# Nanobody mutations against a mitochondrial 10 kDa heat shock protein

The target is the mitochondrial 10 kDa heat shock protein from Cucujiformia.

Target sequence: MAAAALPKVVAQFKKIAPLANRVLIKKADPITQTKGGIVLPDQTKTRIHRGTAIAVGPGGRNDNGQVIPMQVKPGDDVLLPDYGATKVELEKDEVYFIYRETEILATIPE

Starting nanobody, numbered sequentially along the chain: QVQLVESGGGLVQVGGSLRLSCVVSGSVSSRNLMGWYRQAPGKRREMVADISARGFPNYAGSVKGRFTISRDNAKKTSYLQMNNVKPEDTGVYYCRLLTPESYWGQGTQVTVSS

Folding the sequences together gives this model.
Amino acid sequence: MAAAALPKVVAQFKKIAPLANRVLIKKADPITQTKGGIVLPDQTKTRIHRGTAIAVGPGGRNDNGQVIPMQVKPGDDVLLPDYGATKVELEKDEVYFIYRETEILATIPE
Amino acid sequence: QVQLVESGGGLVQVGGSLRLSCVVSGSVSSRNLMGWYRQAPGKRREMVADISARGFPNYAGSVKGRFTISRDNAKKTSYLQMNNVKPEDTGVYYCRLLTPESYWGQGTQVTVSS
């Protein structure tokens, strides 16, 4: 009697669809220098990260139950705080972050 | 159907340079983040660089200062300029569109010899 083989668990994560006002972000290097060339000191512990929106939710609801449309669109570059995100690891060593749109500091214009 | 085709791989001497290209075809938004990943034999696939549609790059620490990623949105092409290559840069280099569906190329071999 052959031993039963372990089932093949193919962790095929299909796309993640953020809910409500959430945005799936791929983070990039923190921005440590302003346009004027000023280098922010590390002791501030305030770092502004850049990221790119990979997917966006349908929008949150106001007190009347109406959906508030998302302002961030997939592909947008955004400025992010150094806190507040939920880290998500998809497949080996693929790290993404989920932010609420209200936590995103700015979109970077085209 | 979306297709990603890498080119430019090959043999390069330590300290040398090589330029990889990835052409995207098919019906897909030009606003996607484009990336380059690599896998050495017996190792995990790792991110090398990515670049947003607006041209903002992001690099792995091991390649920062040596590699430069760029893109041409009109040609739907990304480029990876590899300078001052090291033996640890040897591997198969894959281009990627970072979308919810996530698309990968077939890979191009880079071999760094002394």
């Amino acid at each position: 009697m052959a031993a039963a083989a372990l089932p093949k668990v193919v962790a095929q994560f299909k796309k993640i669809a953020p809910l409500a006002n959430r945005v799936l972000i791929k983070k990039a290097d923190p921005i440590t220098q302003t346009k004027g060339g000023i280098v922010l000191p590390d002791q501030t512990k305030t770092r502004i990260h850049r990221g790119t929106a990979i997917a966006v939710g349908p929008g949150g609801r106001n007190d009347n139950g109406q959906v508030i449309p998302m302002q961030v669109k997939p592909g947008d570059d955004v400025l992010l705080p150094d806190y507040g995100a939920t880290k998500v690891e998809l497949e080996k060593d693929e790290v993404y972050f989920i932010y609420r749109e209200t936590e995103i500091l700015a979109t970077i214009p085209e | 159907q979306v297709q990603l085709v890498e080119s430019g791989g090959g043999l390069v001497q330590v300290g040398g340079s090589l330029r990889l290209s990835c052409v995207v075809s098919g019906s897909v938004s030009s606003r996607n983040l484009m990336g380059w990943y690599r896998q050495a034999p017996g190792k995990r696939r790792e991110m090398v660089a990515d670049i947003s549609a607006r041209g903002f790059p992001n690099y792995a620490g091991s390649v920062k200062g040596r590699f430069t990623i760029s893109r041409d949105n009109a040609k739907k092409t990304s480029y990876l300029q590899m300078n001052n290559v090291k033996p640890e840069d040897t591997g198969v280099y894959y281009c990627r569109l970072l979308t919810p569906e996530s698309y990968w190329g077939q890979g191009t071999q880079v071999t760094v010899s002394s």

All structures and binding outcomes are computational predictions, and none has been measured.

## R31K/R96F

Binder Arg31 (CDR1) forms a salt bridge with target Asp76, while Arg96 (CDR3) pairs with target Glu94 and hydrogen-bonds to target Tyr96. Computed binding goes down sharply, and the starting design remains the lead. No reliable pose emerges. Phenylalanine cannot form a salt bridge and lysine offers fewer hydrogen-bonding options than arginine, so either mutation could contribute.

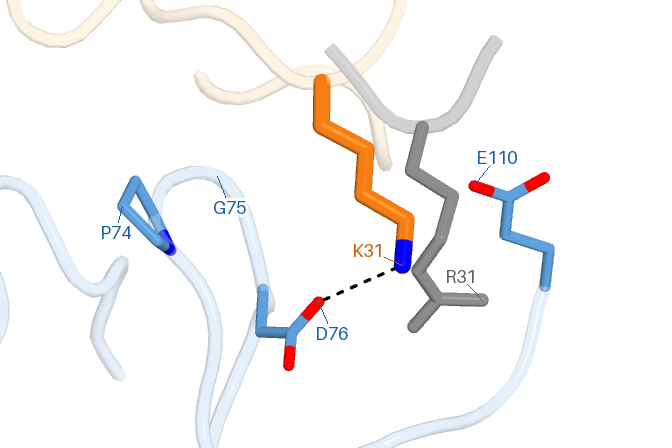
R31K near target Pro74, Gly75, Asp76 and Glu110, with the old side chain gray, the new one orange and target residues blue. Throughout, dashed lines are the polar contacts of just the one model drawn; the description keeps to bonds found in a majority of the models.

## N32A/T99L

Binder Asn32 (CDR1) has no consistent target contact, and Thr99 (CDR3) only grazes target Ile54. The candidate is a better predicted binder and becomes the current lead. Ala32 still makes no lasting contact, whereas Leu99 rests against target Ile54 and Pro74. Covering this nonpolar patch is a plausible explanation, although neither mutation is tested alone.

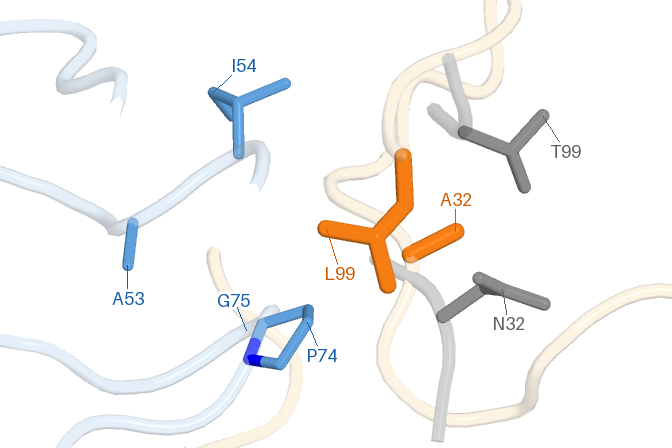
N32A/T99L, with target Ala53, Ile54, Pro74 and Gly75.

## D50Y/N58K

In CDR2, Asp50 forms a salt bridge with target Lys26, and Asn58 touches target Ala28 and hydrogen-bonds to the backbone of target Asp29. The pair is predicted to stabilize the complex and is carried forward. Tyr50 lies against target Lys26 and Lys27, hydrogen-bonding to the latter's backbone, while Lys58 forms a salt bridge with target Asp29. Together these contacts appear to outweigh the lost charge pair.

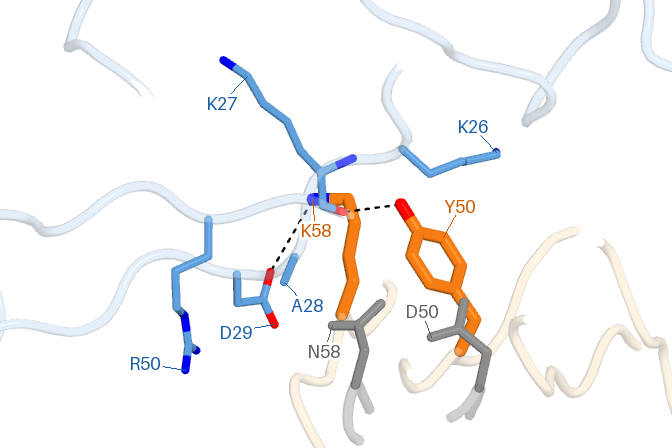
D50Y/N58K, with target Lys26, Lys27, Ala28 and Asp29.

## R54N

Binder Arg54 (CDR2) lies against target Asp77 and Glu110, forming a salt bridge with the latter. The predicted effect is positive, and R54N joins the current lead. Asn54 hydrogen-bonds to target Asp77 and the backbone of target Ile108 and Pro109, while binder Arg31 switches from target Asp76 to Asp77. A short amide probably fits these nearby partners better than a long, flexible cation.

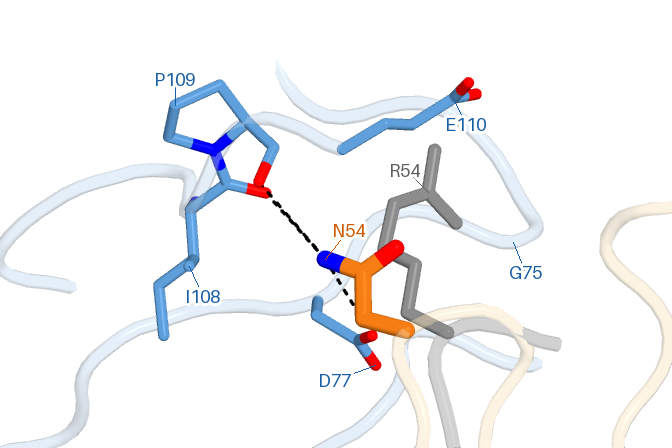
R54N, with target Asp77, Ile108, Pro109 and Glu110.

## Y50I/P100G

Binder Tyr50 contacts target Lys26 and Lys27, and Pro100 (CDR3) rests on target Ile54. This candidate is predicted to bind worse than the current lead. The pose shifts, Ile50 retains only target Lys26, and Gly100 makes a backbone hydrogen bond with target Ile54. Losing the tyrosine's hydrogen bond or loosening CDR3 could be responsible.

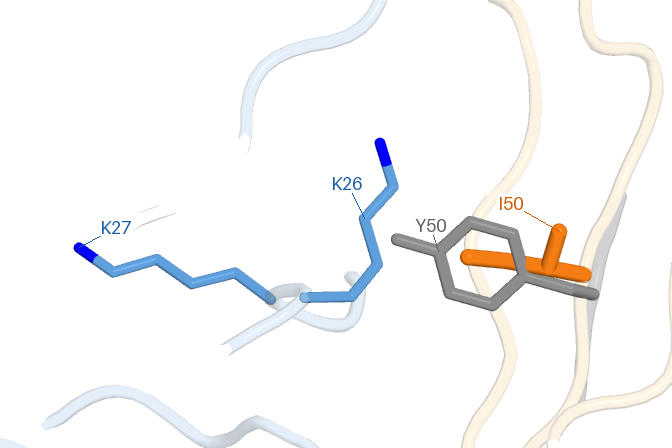
Y50I, with target Lys26 and Lys27.

## S52Y

Binder Ser52 (CDR2) hydrogen-bonds to target Asp77. Tyrosine here is predicted to destabilize the complex severely, leaving the current lead unchanged. The model finds no dependable binding arrangement. Although tyrosine also carries a hydroxyl, its ring probably crowds the site and places that group too far out.

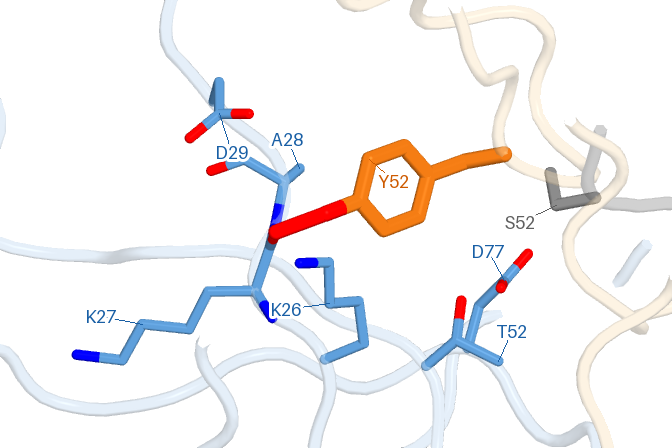
S52Y, with target Lys26, Ala28, Thr52 and Asp77.

## N54A/P100V

Binder Asn54 hydrogen-bonds to target Asp77, Ile108 and Pro109, while Pro100 touches target Ile54. Computed binding goes down, so both mutations are dropped. Ala54 keeps its backbone hydrogen bond to target Asp77 but loses the amide's bonds, a likely cost. Val100 contacts target Pro74 and Lys15 instead of Ile54, and its own effect is unresolved.

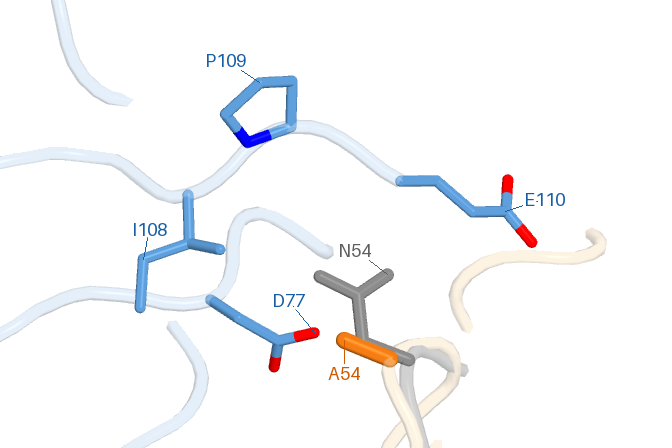
N54A, with target Asp77, Ile108, Pro109 and Glu110.

## A53L/N54V

In CDR2, Ala53 only brushes target Asp77, beside the hydrogen-bonding Asn54. The result is a poorer predicted binder than the current lead. Leu53 reaches target Glu110, but Val54 makes no hydrogen bond to target Ile108 or Pro109, and binder Pro100 leaves target Ile54. The added nonpolar contact seems insufficient to replace these interactions.

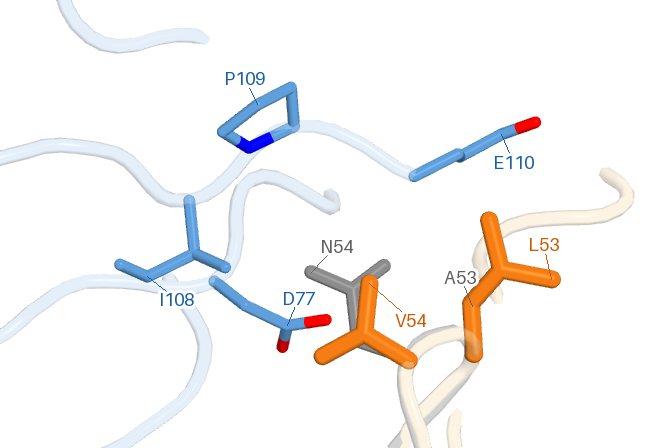
A53L/N54V near target Asp77, Ile108, Pro109 and Glu110, with the old binder superposed on the new pose.

## Y50M/F56Y

Binder Tyr50 spans target Lys26 and Lys27, and Phe56 (CDR2) sits against target Arg50, Asp77 and Ile108. The predicted effect is negative, and the current lead stands. Tyr56 keeps the same partners, whereas Met50 hardly reaches target Lys26. This points to position 50, without excluding a cost from the added hydroxyl at 56.

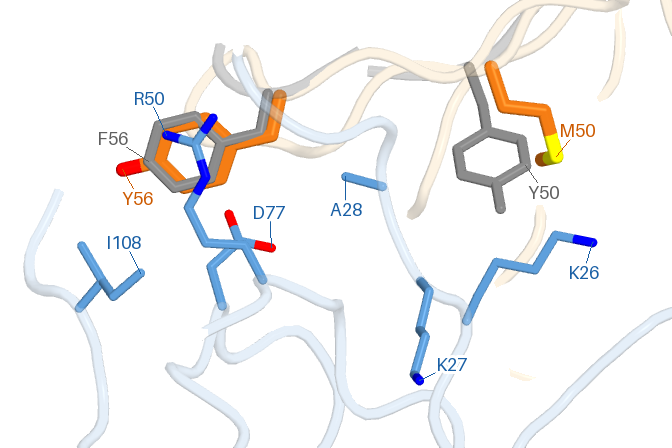
Y50M/F56Y, with target Lys26, Lys27, Arg50, Asp77 and Ile108.

## S52L/R96K

Binder Ser52 hydrogen-bonds to target Asp77, and Arg96 pairs with target Glu94 while lying near the like-charged target Lys26. The candidate is predicted to bind far worse and is discarded. Lys96 preserves the salt bridge. Leu52 touches target Ala28 and Gly51 instead of Asp77, and binder Asn54 and Phe56 also lose their packing against that aspartate. Disruption of CDR2 therefore seems the likelier cause.

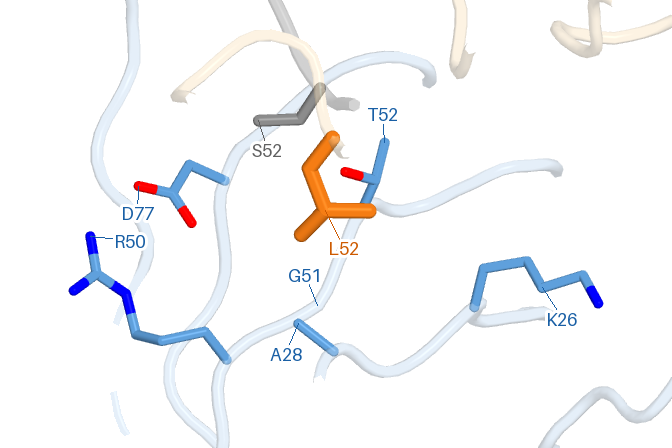
S52L, with target Ala28, Gly51 and Asp77.

## L33W

Binder Leu33 (CDR1) nestles against target Lys26 and Thr52. With tryptophan, computed binding goes down steeply, and the current lead keeps leucine. No credible pose is obtained, suggesting that the indole is too bulky for this space.

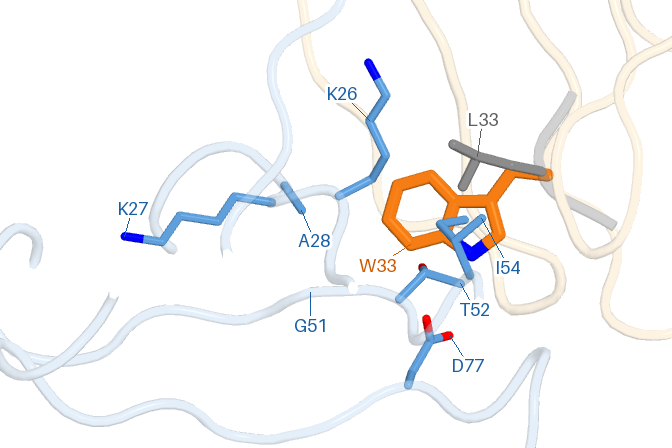
L33W superposed on the earlier design's pose, with target Lys26, Thr52 and Ile54.

## K58A/L98I

Binder Lys58 touches target Ala28 and pairs with target Asp29, while Leu98 (CDR3) contacts target Lys26 and Ile54. These mutations are predicted to destabilize the complex and are not retained. Ala58 loses the salt bridge, and both Ile98 and the neighboring Leu99 lose target Ile54. The missing charge and the altered CDR3 packing are both plausible causes.

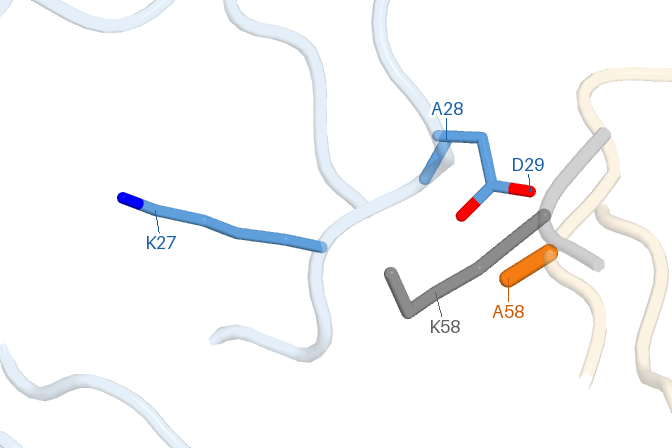
K58A, with target Lys27, Ala28 and Asp29.

## S52D

The hydroxyl of binder Ser52 hydrogen-bonds to target Asp77. Aspartate gives a much poorer predicted binder, so serine stays. Asp52 places a negative charge beside target Asp77, and binder Asn54 loses its hydrogen bond to target Ile108. Repulsion probably replaces a favorable contact and unsettles the loop.

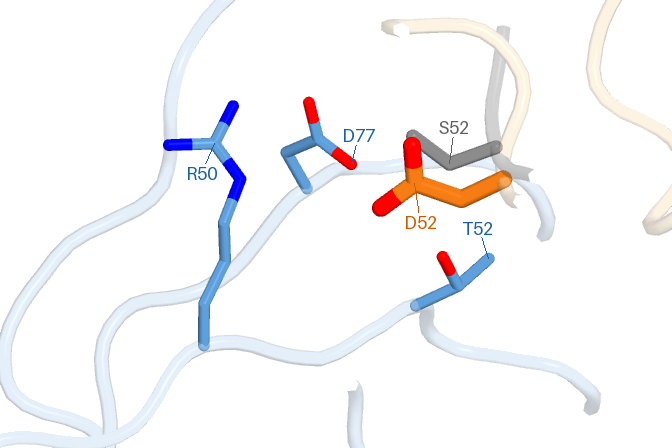
S52D, with target Arg50, Thr52 and Asp77.

## Y50F

Binder Tyr50 lies against target Lys26 and Lys27 and hydrogen-bonds to the latter's backbone. Removing its hydroxyl has a negative predicted effect, and the current lead is kept. Phe50 still touches target Lys26 but loses Lys27. The hydroxyl thus appears to matter, consistent with the candidates carrying isoleucine or methionine here.

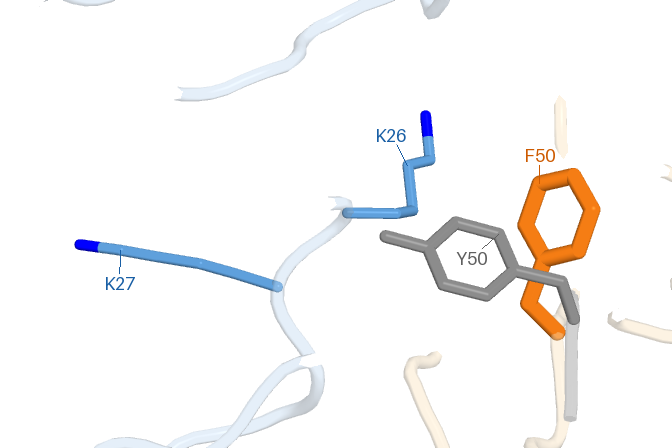
Y50F, with target Lys26 and Lys27.

## R96L

Binder Arg96 forms a salt bridge with target Glu94, close to the positive target Lys26. The leucine candidate is predicted to bind worse and is set aside. Leu96 makes no sustained target contact. The salt bridge is apparently worth more than relief from the nearby like charge.

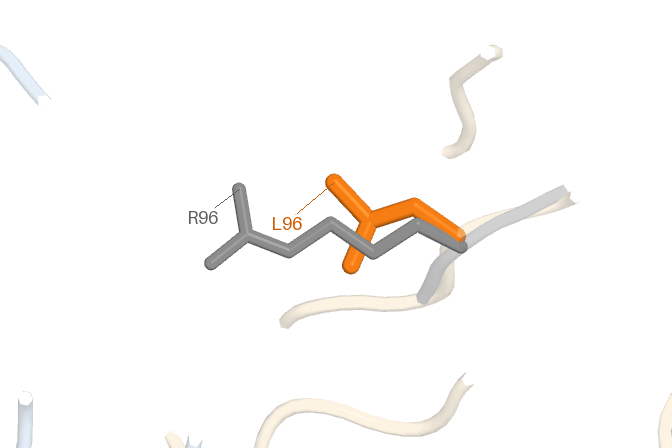
R96L, with the old binder superposed on the new pose and no target residue close enough to draw.

## N54T/F56L

Binder Asn54 hydrogen-bonds to target Asp77, Ile108 and Pro109, while Phe56 covers target Arg50, Asp77 and Ile108. Computed binding goes down relative to the current lead, which is retained. Thr54 still hydrogen-bonds to target Asp77, but neither new residue reaches target Ile108, and binder Arg31 loses its salt bridge to target Asp77. Both smaller side chains may fall short of the target's C-terminal segment.

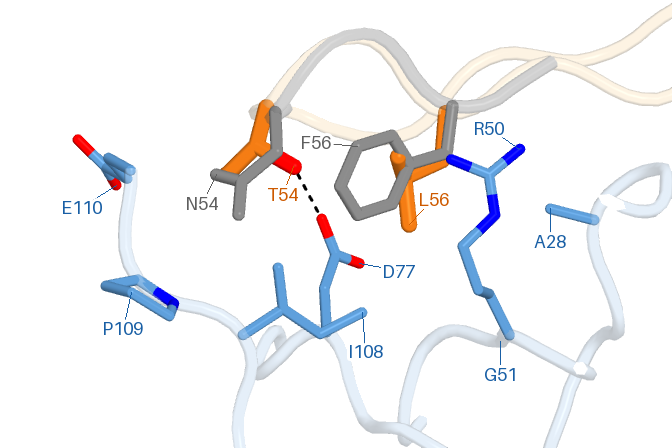
N54T/F56L, with target Arg50, Asp77, Ile108 and Pro109.

## Final design: N32A/D50Y/R54N/N58K/T99L

The lead established by R54N is the best design overall. It is predicted to bind far better than the starting nanobody, with a confidently modelled interface.

Final sequence: QVQLVESGGGLVQVGGSLRLSCVVSGSVSSRALMGWYRQAPGKRREMVAYISANGFPKYAGSVKGRFTISRDNAKKTSYLQMNNVKPEDTGVYYCRLLLPESYWGQGTQVTVSS

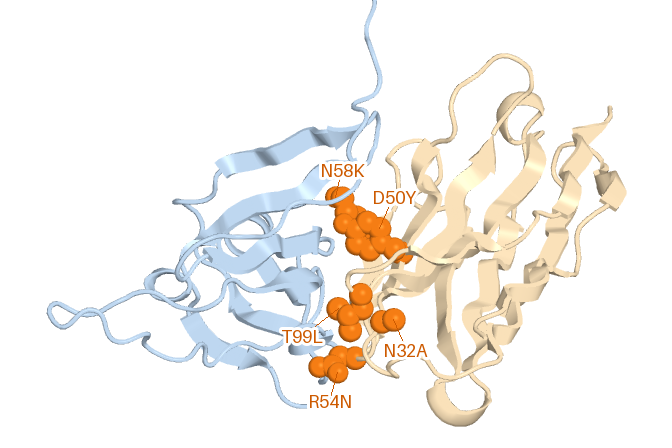
The final complex, with the target pale blue, the binder pale orange and side chains that differ from the start as orange spheres.

## What the predictions favor

The predictions favor compact, neutral hydrogen-bonding side chains in CDR2 around target Asp77: serine at binder position 52 and asparagine at 54, which also reaches the backbone of target Ile108 and Pro109. Binder position 50 suits tyrosine, whose ring rests on target Lys26 and whose hydroxyl appears to engage the backbone of target Lys27.

A positive charge at binder position 96 is favored opposite target Glu94. With less direct support, so are Lys58 opposite target Asp29 and Arg31 near target Asp77 and Glu110. Binder Leu33 supplies closely fitted nonpolar packing. Phe56 beside target Ile108, and Leu98, Leu99 and Pro100 around target Ile54, add more, although they are varied only in combination with other mutations.

The predictions most strongly disfavor bulk or negative charge at binder position 52 and tryptophan at 33. They also argue against giving up the hydroxyl at 50, the amide at 54 or the charge at 96.